# Replacements in a nanobody against a HEPN domain-containing protein

The target is a HEPN domain-containing protein from Mycobacteriaceae.

Target sequence: MPQAWKPGRETIADLIERRHLERISGDAANGTYLGREATQRLSGARAALEADPAGAFALAYDALRQAVTALLVQQGLRPRSEGGHIAIVEAVQAQFGDAFGPLNSMRRVRNQLEYPRNPSDLDIDRSDAQAAIDTAQRLIEAAERLMPELGMWRPD

Starting nanobody, numbered sequentially along the chain: QVQLQESGGGLVQAGGSLRLSCAASGRVSNIQLGGWYRQAPGKEREFVATINSGGRTNYADSVKGRFTISRDNAKNTVYLQMNSLKPEDTAVYYCAADLYLALVRGFSEEAFDYWGQGTQVTVSS

Modelled complex:
Amino acid sequence: MPQAWKPGRETIADLIERRHLERISGDAANGTYLGREATQRLSGARAALEADPAGAFALAYDALRQAVTALLVQQGLRPRSEGGHIAIVEAVQAQFGDAFGPLNSMRRVRNQLEYPRNPSDLDIDRSDAQAAIDTAQRLIEAAERLMPELGMWRPD
Amino acid sequence: QVQLQESGGGLVQAGGSLRLSCAASGRVSNIQLGGWYRQAPGKEREFVATINSGGRTNYADSVKGRFTISRDNAKNTVYLQMNSLKPEDTAVYYCAADLYLALVRGFSEEAFDYWGQGTQVTVSS
């Protein structure tokens, strides 16, 4: 029987109070659908790698973000649209420590791609995109192994 | 918590050499991307060099051939060997690191999670 995940309880409560996370229940509290979407997104990243390494990097980040979001949704925690990417990073850090540390590193690079300071900021090397894909694959698998251990989050 | 500590700065005559060190301490197993940036008075901070965990390096055009970035993984330390120093190299030099993603071409300061306090390098004429 999955139990409430205890680490990071105070941080999660704060994120809910600040309305960066919301509590959900019932059929909505099922992260497996996001896990499947993450796998599909990573396949898209692989397909884009030769033609568009920057796009492949962004898709690999999205895949990993969806996989870690699935871990939150499984606990009845849904990120709100405003500030959602940062809230996911904070929640995952609080609950799982450094296990998903590459998520925030990849988020910063994705932000560089969206808000470049100069044209070279858009120049993602193919090997960087491949490393992001490999990292996302490994961590999506780690998230899949964690999923059965996660029950509904509780403040108590 | 990770902290970066620079050392090796100082005053040197033009044409001279200095070696900067950046030691990472705290809960750190390996630096995936290490970097050096510098800021001269009245100017924006600028990229100098990066090295990833695989040993791949990248340099600003202004320092290519004169500066060499290297690493010692056993010591969690990144080095910058600065040769043929010019007065234009005078700046505060900052160490930067990311512990999770081994980029080859991450020039933006936003690629780095941790920063040192800086060390002064002064090159006299």
């Amino acid at each position: 029987m999955p139990q409430a995940w205890k680490p990071g309880r105070e941080t999660i409560a704060d994120l809910i109070e600040r309305r960066h996370l919301e509590r959900i229940s019932g059929d909505a509290a099922n992260g497996t659908y996001l896990g499947r979407e993450a796998t599909q997104r990573l396949s898209g990243a692989r397909a884009a790698l030769e033609a568009d390494p920057a796009g492949a990097f962004a898709l690999a980040y999205d895949a990993l973000r969806q996989a870690v979001t699935a871990l939150l949704v499984q606990q009845g925690l849904r990120p709100r649209s405003e500030g959602g990417h940062i809230a996911i990073v904070e929640a995952v850090q609080a609950q799982f420590g450094d296990a998903f540390g590459p998520l925030n590193s990849m988020r910063r690079v994705r932000n560089q791609l969206e808000y470049p300071r100069n044209p070279s900021d858009l120049d993602i090397d193919r090997s960087d995109a491949q490393a992001a894909i490999d990292t996302a694959q490994r961590l999506i698998e780690a998230a899949e192994r964690l999923m059965p251990e996660l029950g509904m989050w509780r403040p108590d | 918590q990770v902290q970066l500590q620079e050392s090796g700065g100082g005053l040197v005559q033009a044409g001279g050499s200095l070696r900067l060190s950046c030691a990472a301490s705290g809960r750190v197993s390996n630096i995936q991307l290490g970097g050096w940036y510098r800021q001269a008075p009245g100017k924006e901070r600028e990229f100098v060099a990066t090295i990833n965990s695989g040993g791949r390096t990248n340099y600003a055009d202004s320092v290519k051939g004169r500066f060499t970035i290297s690493r010692d993984n056993a010591k969690n330390t990144v080095y910058l060997q600065m040769n043929s120093l010019k007065p234009e190299d005078t700046a505060v030099y900052y160490c930067a690191a990311d512990l999770y993603l081994a980029l080859v071409r991450g020039f933006s300061e936003e690629a780095f999670d941790y920063w040192g306090q800086g060390t002064q390098v002064t090159v006299s004429s």

Every structure and outcome here is a computed prediction, and none rests on a binding measurement.

## Y100L

Y100L, in the binder's CDR3 loop, is predicted to destabilize the complex greatly relative to the parent, meaning the best design so far. The parent's tyrosine lies against target D98, G101 and P102 and hydrogen-bonds to that aspartate. The mutant cannot be placed reliably, so its contacts are unknown. A flat ring plausibly covers this glycine-proline stretch of helix better than a branched leucine does. Y100 stays.

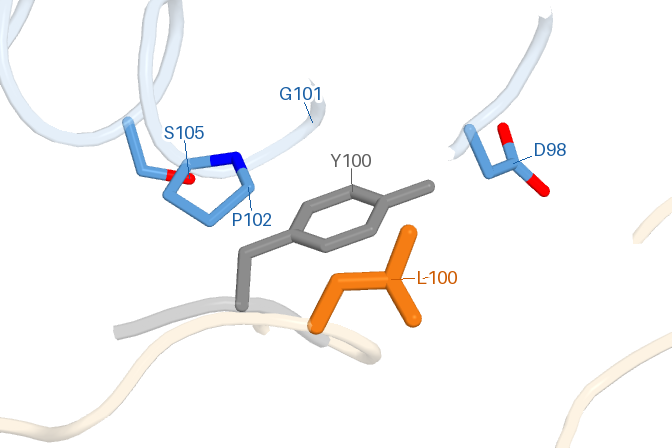
Y100L laid onto the parent's pose, with the old side chain gray, the new one orange and target D98, G101, P102 and S105 blue. Throughout, dashed lines are the polar contacts of just the one model drawn; only those that persist from model to model count as bonds in the text.

## R105P

The predicted effect of R105P is strongly negative. In the parent, this CDR3 arginine forms a salt bridge with target D123, rests against D125 and makes a backbone hydrogen bond to D128. No dependable pose emerges for the mutant. Proline has neither a positive charge nor a backbone NH, and it restricts the loop's shape, so it probably suits this acidic patch poorly.

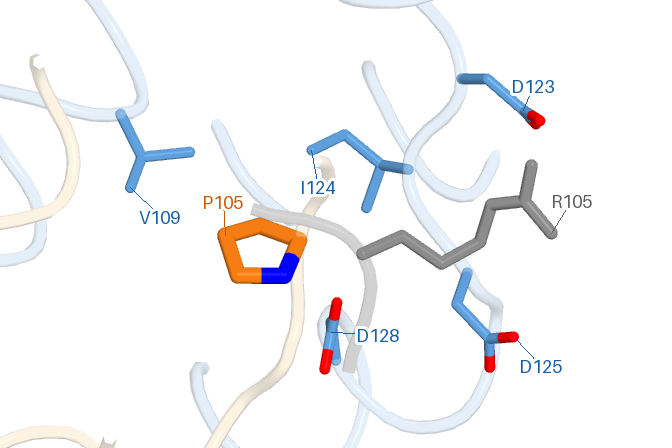
R105P laid onto the parent's pose, near target D123, I124, D125 and D128.

## Y100R

Y100R comes out far behind in the prediction. Arginine could in principle pair with target D98, but the mutant has no well-defined position on the target. A flexible, charged chain seems a poor substitute for the ring that covers target G101 and P102.

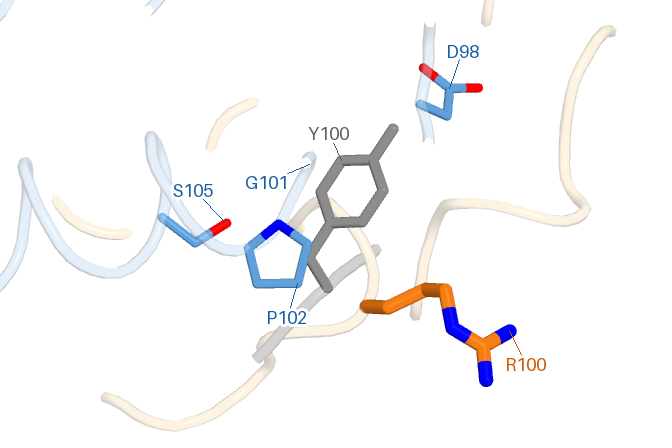
Y100R superimposed on the parent's pose, beside target D98, G101, P102 and S105.

## Y100V

The Y100V mutant ranks worse than the parent. Valine is short and branches close to the backbone, so it probably cannot span target D98, G101 and P102 as tyrosine does. Its placement is uncertain, leaving unexplained why it costs less than leucine or arginine.

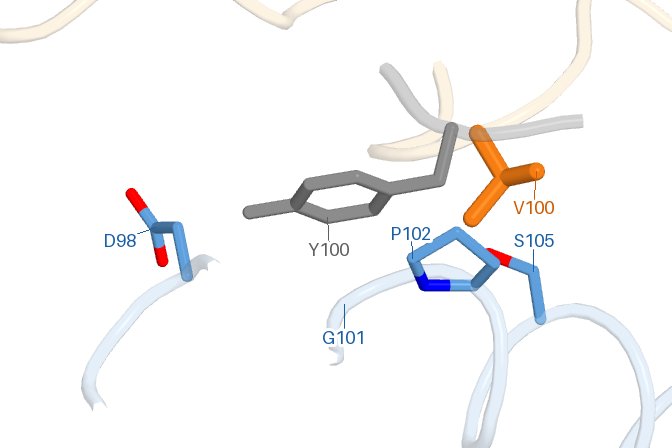
Y100V laid onto the parent's pose, with target D98, G101, P102 and S105.

## R105Y

R105Y is predicted to destabilize the complex severely, and the mutant has no reliable pose. Tyrosine offers bulk and an ordinary backbone, but it cannot reproduce the salt bridge to target D123. Together with the proline result, this suggests that positive charge matters here. The starting design remains the parent.

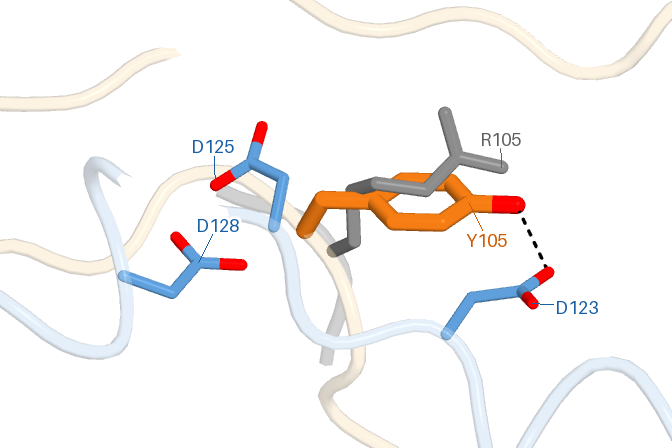
R105Y with target D123, D125 and D128.

## G106A

For G106A, the predicted effect is positive. Neither glycine nor alanine at this CDR3 position keeps a steady contact with the target, but elsewhere binder V104 gains packing against target S127, and binder E110 against target Q112. Alanine allows fewer backbone conformations than glycine, so it may help indirectly by steadying the loop. This mutant becomes the parent.

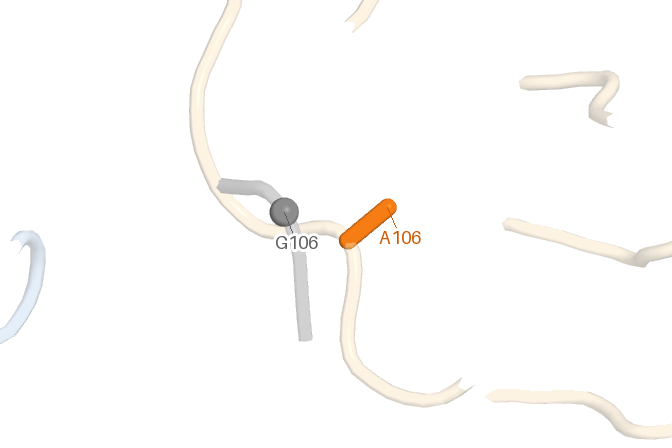
G106A, with no target residue near enough to be drawn.

## Y100L in the G106A background

Made in the new parent, Y100L again ranks far worse. The tyrosine it removes still contacts target D98, G101 and P102, and the leucine mutant again lacks a trustworthy pose. Whatever binder A106 contributes, it does not appear to compensate for losing the tyrosine.

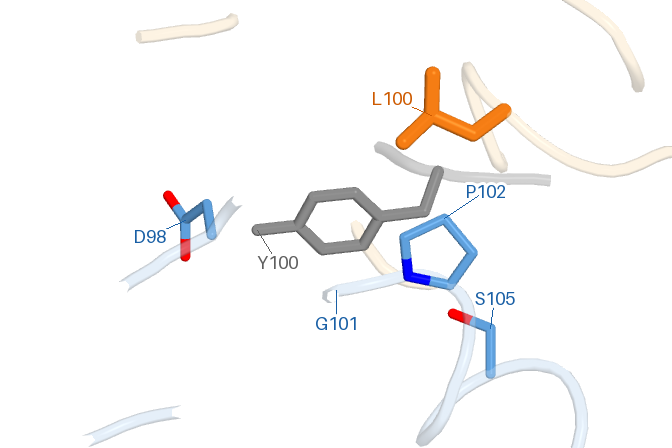
Y100L with target D98, G101, P102 and S105.

## L103K/V104A/S108Y

The triple mutant L103K/V104A/S108Y falls far behind in the prediction. In the parent's CDR3, L103 leans on target D128, V104 touches target S127 and makes a backbone hydrogen bond to D128, and S108 hydrogen-bonds to target Q112. The mutant's binding geometry is unresolved. Lost nonpolar packing or crowding by the tyrosine could be responsible, but the replacements cannot be judged separately, and none is kept.

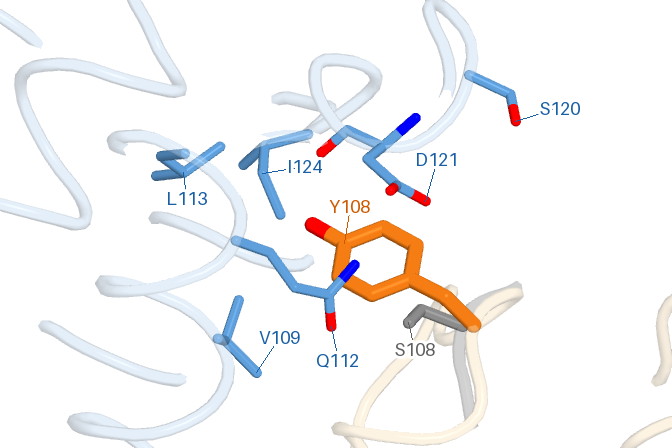
S108Y laid onto the parent's pose, among target V109, Q112, S120 and D121.

## V104R/F107R/D113E

V104R/F107R/D113E, all within CDR3, is predicted to stabilize the complex greatly. Binder R104 gives up valine's contact with target S127 for a salt bridge to D125, keeping the backbone hydrogen bond to D128. Where binder F107 rested on target S120, R107 lies against target D121, and their backbones hydrogen-bond. Binder E113 still touches target R108, though without the salt bridge that aspartate made.

The neighbors adjust too. Binder S108 gains its own main-chain bond to target D121, binder L101 reaches target V109, and binder R105 shifts its packing from target D125 to D123. Binder Y100 loses its contacts with target D98, so that hydrogen bond appears dispensable. Added positive charge and backbone pairing along an acidic stretch plausibly explain the gain, although no single replacement can take the credit. All three are carried forward.

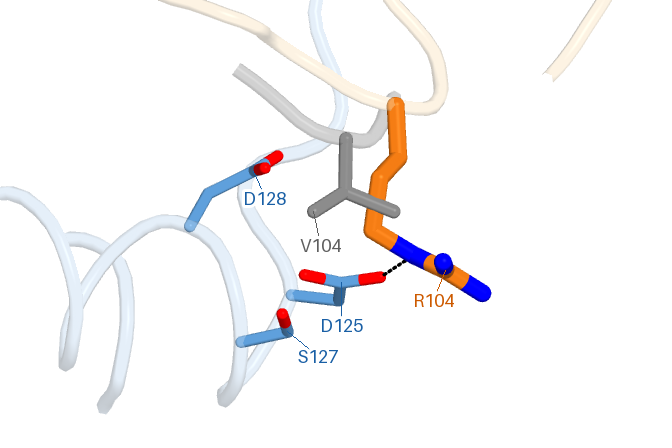
V104R with target D125, S127 and D128.

## Y100W/L101S/A106N

Combining Y100W/L101S/A106N has a large negative predicted effect. In the parent, binder Y100 covers target G101 and P102, binder L101 nestles among target F57, S105, M106 and V109, and binder A106 only grazes target D121 and L122. The mutant cannot be positioned with confidence. Serine would fill leucine's largely hydrophobic site poorly, but the bulkier tryptophan or the asparagine may also contribute.

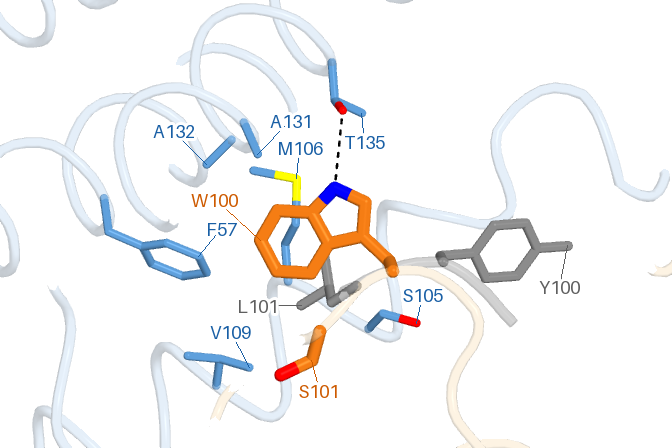
Y100W and L101S, with target residues including F57, S105, M106 and V109.

## R104S

R104S ranks about level with the parent. Serine exchanges the salt bridge to target D125 for hydrogen bonds to D125 and D128, and the backbone bond to D128 persists. Binder R105 also regains packing against target D125. A small hydrogen-bond donor apparently serves about as well as a charged one here. With no clear gain, the parent keeps R104.

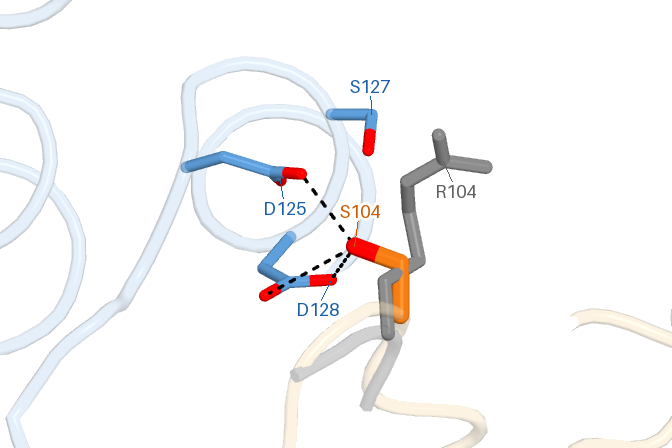
R104S beside target D125, S127 and D128.

## L101P

With L101P, the design comes out far behind in the prediction. Leucine's packing against target F57, S105, M106 and V109 shrinks to a glancing contact with S105. Further along the loop, binder R107 and S108 lose their backbone bonds to target D121, and new contacts from binder Y100 to target D98 and S105 do not make up the difference. Proline probably both vacates the hydrophobic site and distorts the loop.

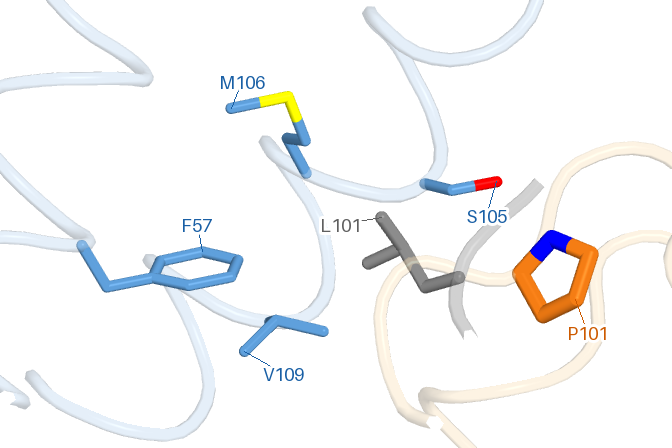
L101P with target F57, S105, M106 and V109.

## R105K

The predicted effect of R105K is roughly neutral. Lysine keeps both the packing and the salt bridge that arginine makes with target D123. Set beside the large losses with proline and tyrosine in the starting design, this supports the inference that the position needs a long, positive side chain, and that either kind will do. R105 is retained.

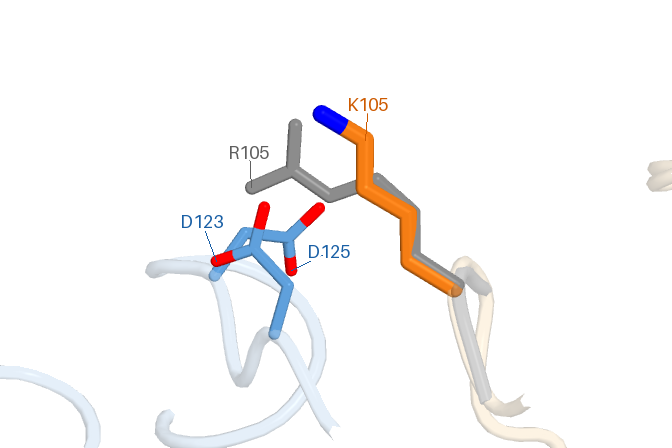
R105K beside target D123 and D125.

## L103F

L103F ranks far worse than the parent. Phenylalanine keeps leucine's contact with target D128 and also reaches F57 and V109. Meanwhile binder L101 loses target V109, and binder R105 gains packing against target D125. These contacts do not readily explain so large a loss, although the ring may compete with L101 for space. Touching more of the target does not guarantee a better fit.

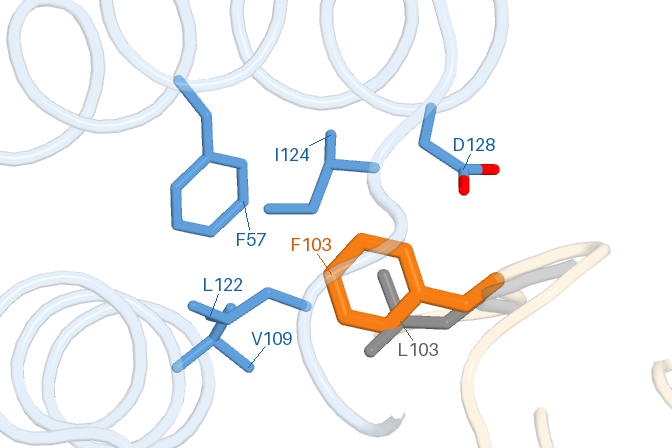
L103F among target F57, V109, L122, I124 and D128.

## D98T

D98T, in the binder's CDR3, is predicted to destabilize the complex markedly. The aspartate hydrogen-bonds to target S105 and forms a salt bridge with target R108, whereas threonine only brushes S105. The binder gains some contacts elsewhere, including a hydrogen bond from E113 to target S105, but L101 loses target V109 and R107 loses its backbone bond to target D121. The carboxylate may therefore help hold the whole loop in register against the helix.

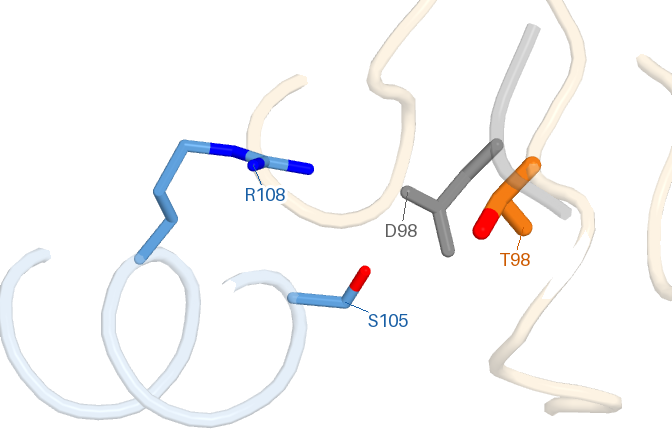
Binder D98T with target S105 and R108.

## Y100Q/A111Y/E113H

The predicted effect of Y100Q/A111Y/E113H is strongly negative. Binder Q100 still lies against target G101 and P102 and adds S105. Binder Y111 reaches target V109 and Q112, where alanine hardly touched R108. However, binder H113 keeps little of glutamate's contact with target R108, and binder L101 loses V109. Removing the ring at 100 or the negative charge at 113 could be costly, as could crowding at 111, but this mutant does not separate them.

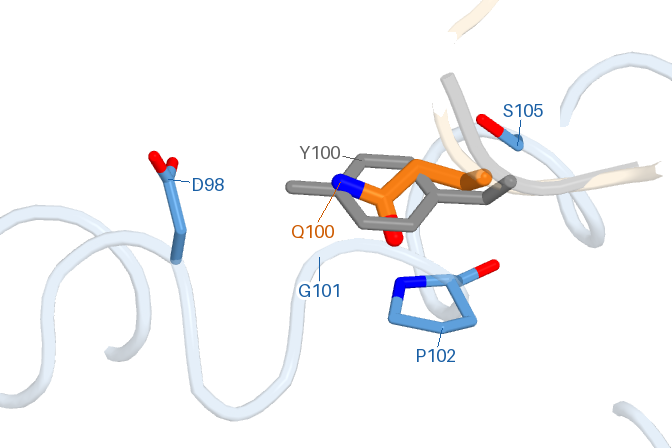
Y100Q with target D98, G101, P102 and S105.

## S108P/E110G/F112I

S108P/E110G/F112I comes out far behind in the prediction, with no reliable pose. In the parent, binder S108 touches target Q112 and pairs with the backbone of target D121. Binder E110 also touches Q112 and makes a backbone hydrogen bond to target R108, which binder F112 only skims. Proline removes a backbone NH and glycine adds flexibility, so the loop may lose its shape, though the isoleucine could also matter. The parent is unchanged.

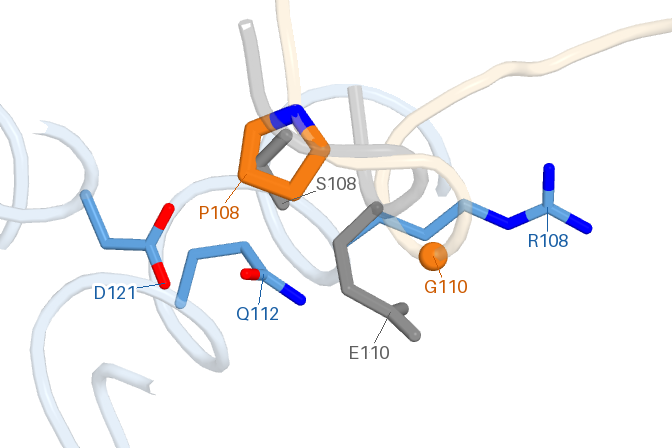
S108P and E110G with target R108, Q112 and D121.

## A111I

A111I ranks better than the parent. Alanine at this CDR3 position scarcely reaches target R108, while isoleucine sits against target V109, plausibly extending the hydrophobic contact. Binder R104 gains packing against target D128, and binder R105 gains a main-chain bond to target D123. The improvement comes despite the loss of two links to target R108, the salt bridge from binder D98 and the backbone hydrogen bond from binder E110. The replacement is kept.

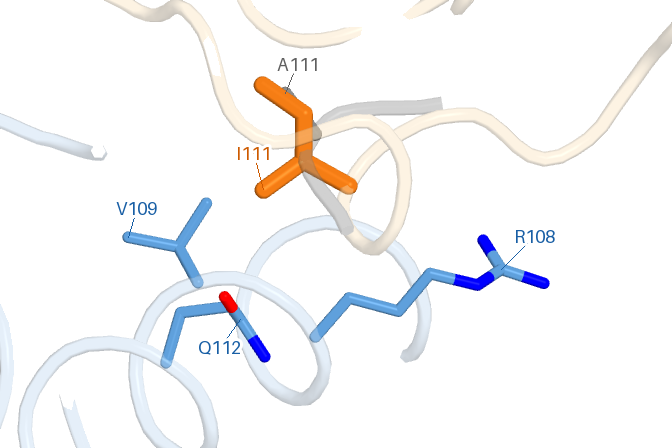
A111I with target R108, V109 and Q112.

## The resulting design: V104R/G106A/F107R/A111I/D113E

The best design overall carries V104R/G106A/F107R/A111I/D113E. It ranks far better than the start, and its interface is predicted with confidence.

Final sequence: QVQLQESGGGLVQAGGSLRLSCAASGRVSNIQLGGWYRQAPGKEREFVATINSGGRTNYADSVKGRFTISRDNAKNTVYLQMNSLKPEDTAVYYCAADLYLALRRARSEEIFEYWGQGTQVTVSS

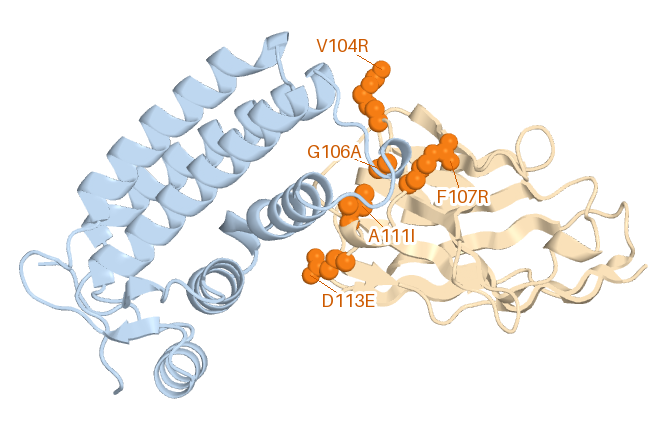
The whole final complex, with the target pale blue, the binder pale orange and the side chains that differ from the start as orange spheres.

## What this target wants from a binder

The predictions favor a CDR3 that engages two kinds of surface. Against the helical surface around target G101 to V109, they favor tyrosine at binder position 100, leucine at 101 and an aliphatic side chain such as isoleucine at 111. Acidic residues complete this side: in the final model, binder D98 hydrogen-bonds to target S105, and binder E113 forms a salt bridge with target R108.

Along the acidic stretch from target D121 to D128, the predictions favor positive charge and backbone hydrogen bonds. Binder position 105 takes arginine or lysine, 104 accepts arginine or serine, and 103 does much better with leucine than with phenylalanine. Binder R107 and S108 pair with the backbone of target D121, although neither is tested alone. Alanine is preferred to glycine at binder position 106, perhaps because it steadies the loop.

In the binder, the predictions argue against leucine, valine or arginine at 100, proline at 101, threonine at 98 and loss of the positive charge at 105. They also warn against adding bulk merely to gain contacts, since a larger side chain may displace a neighbor that already fits.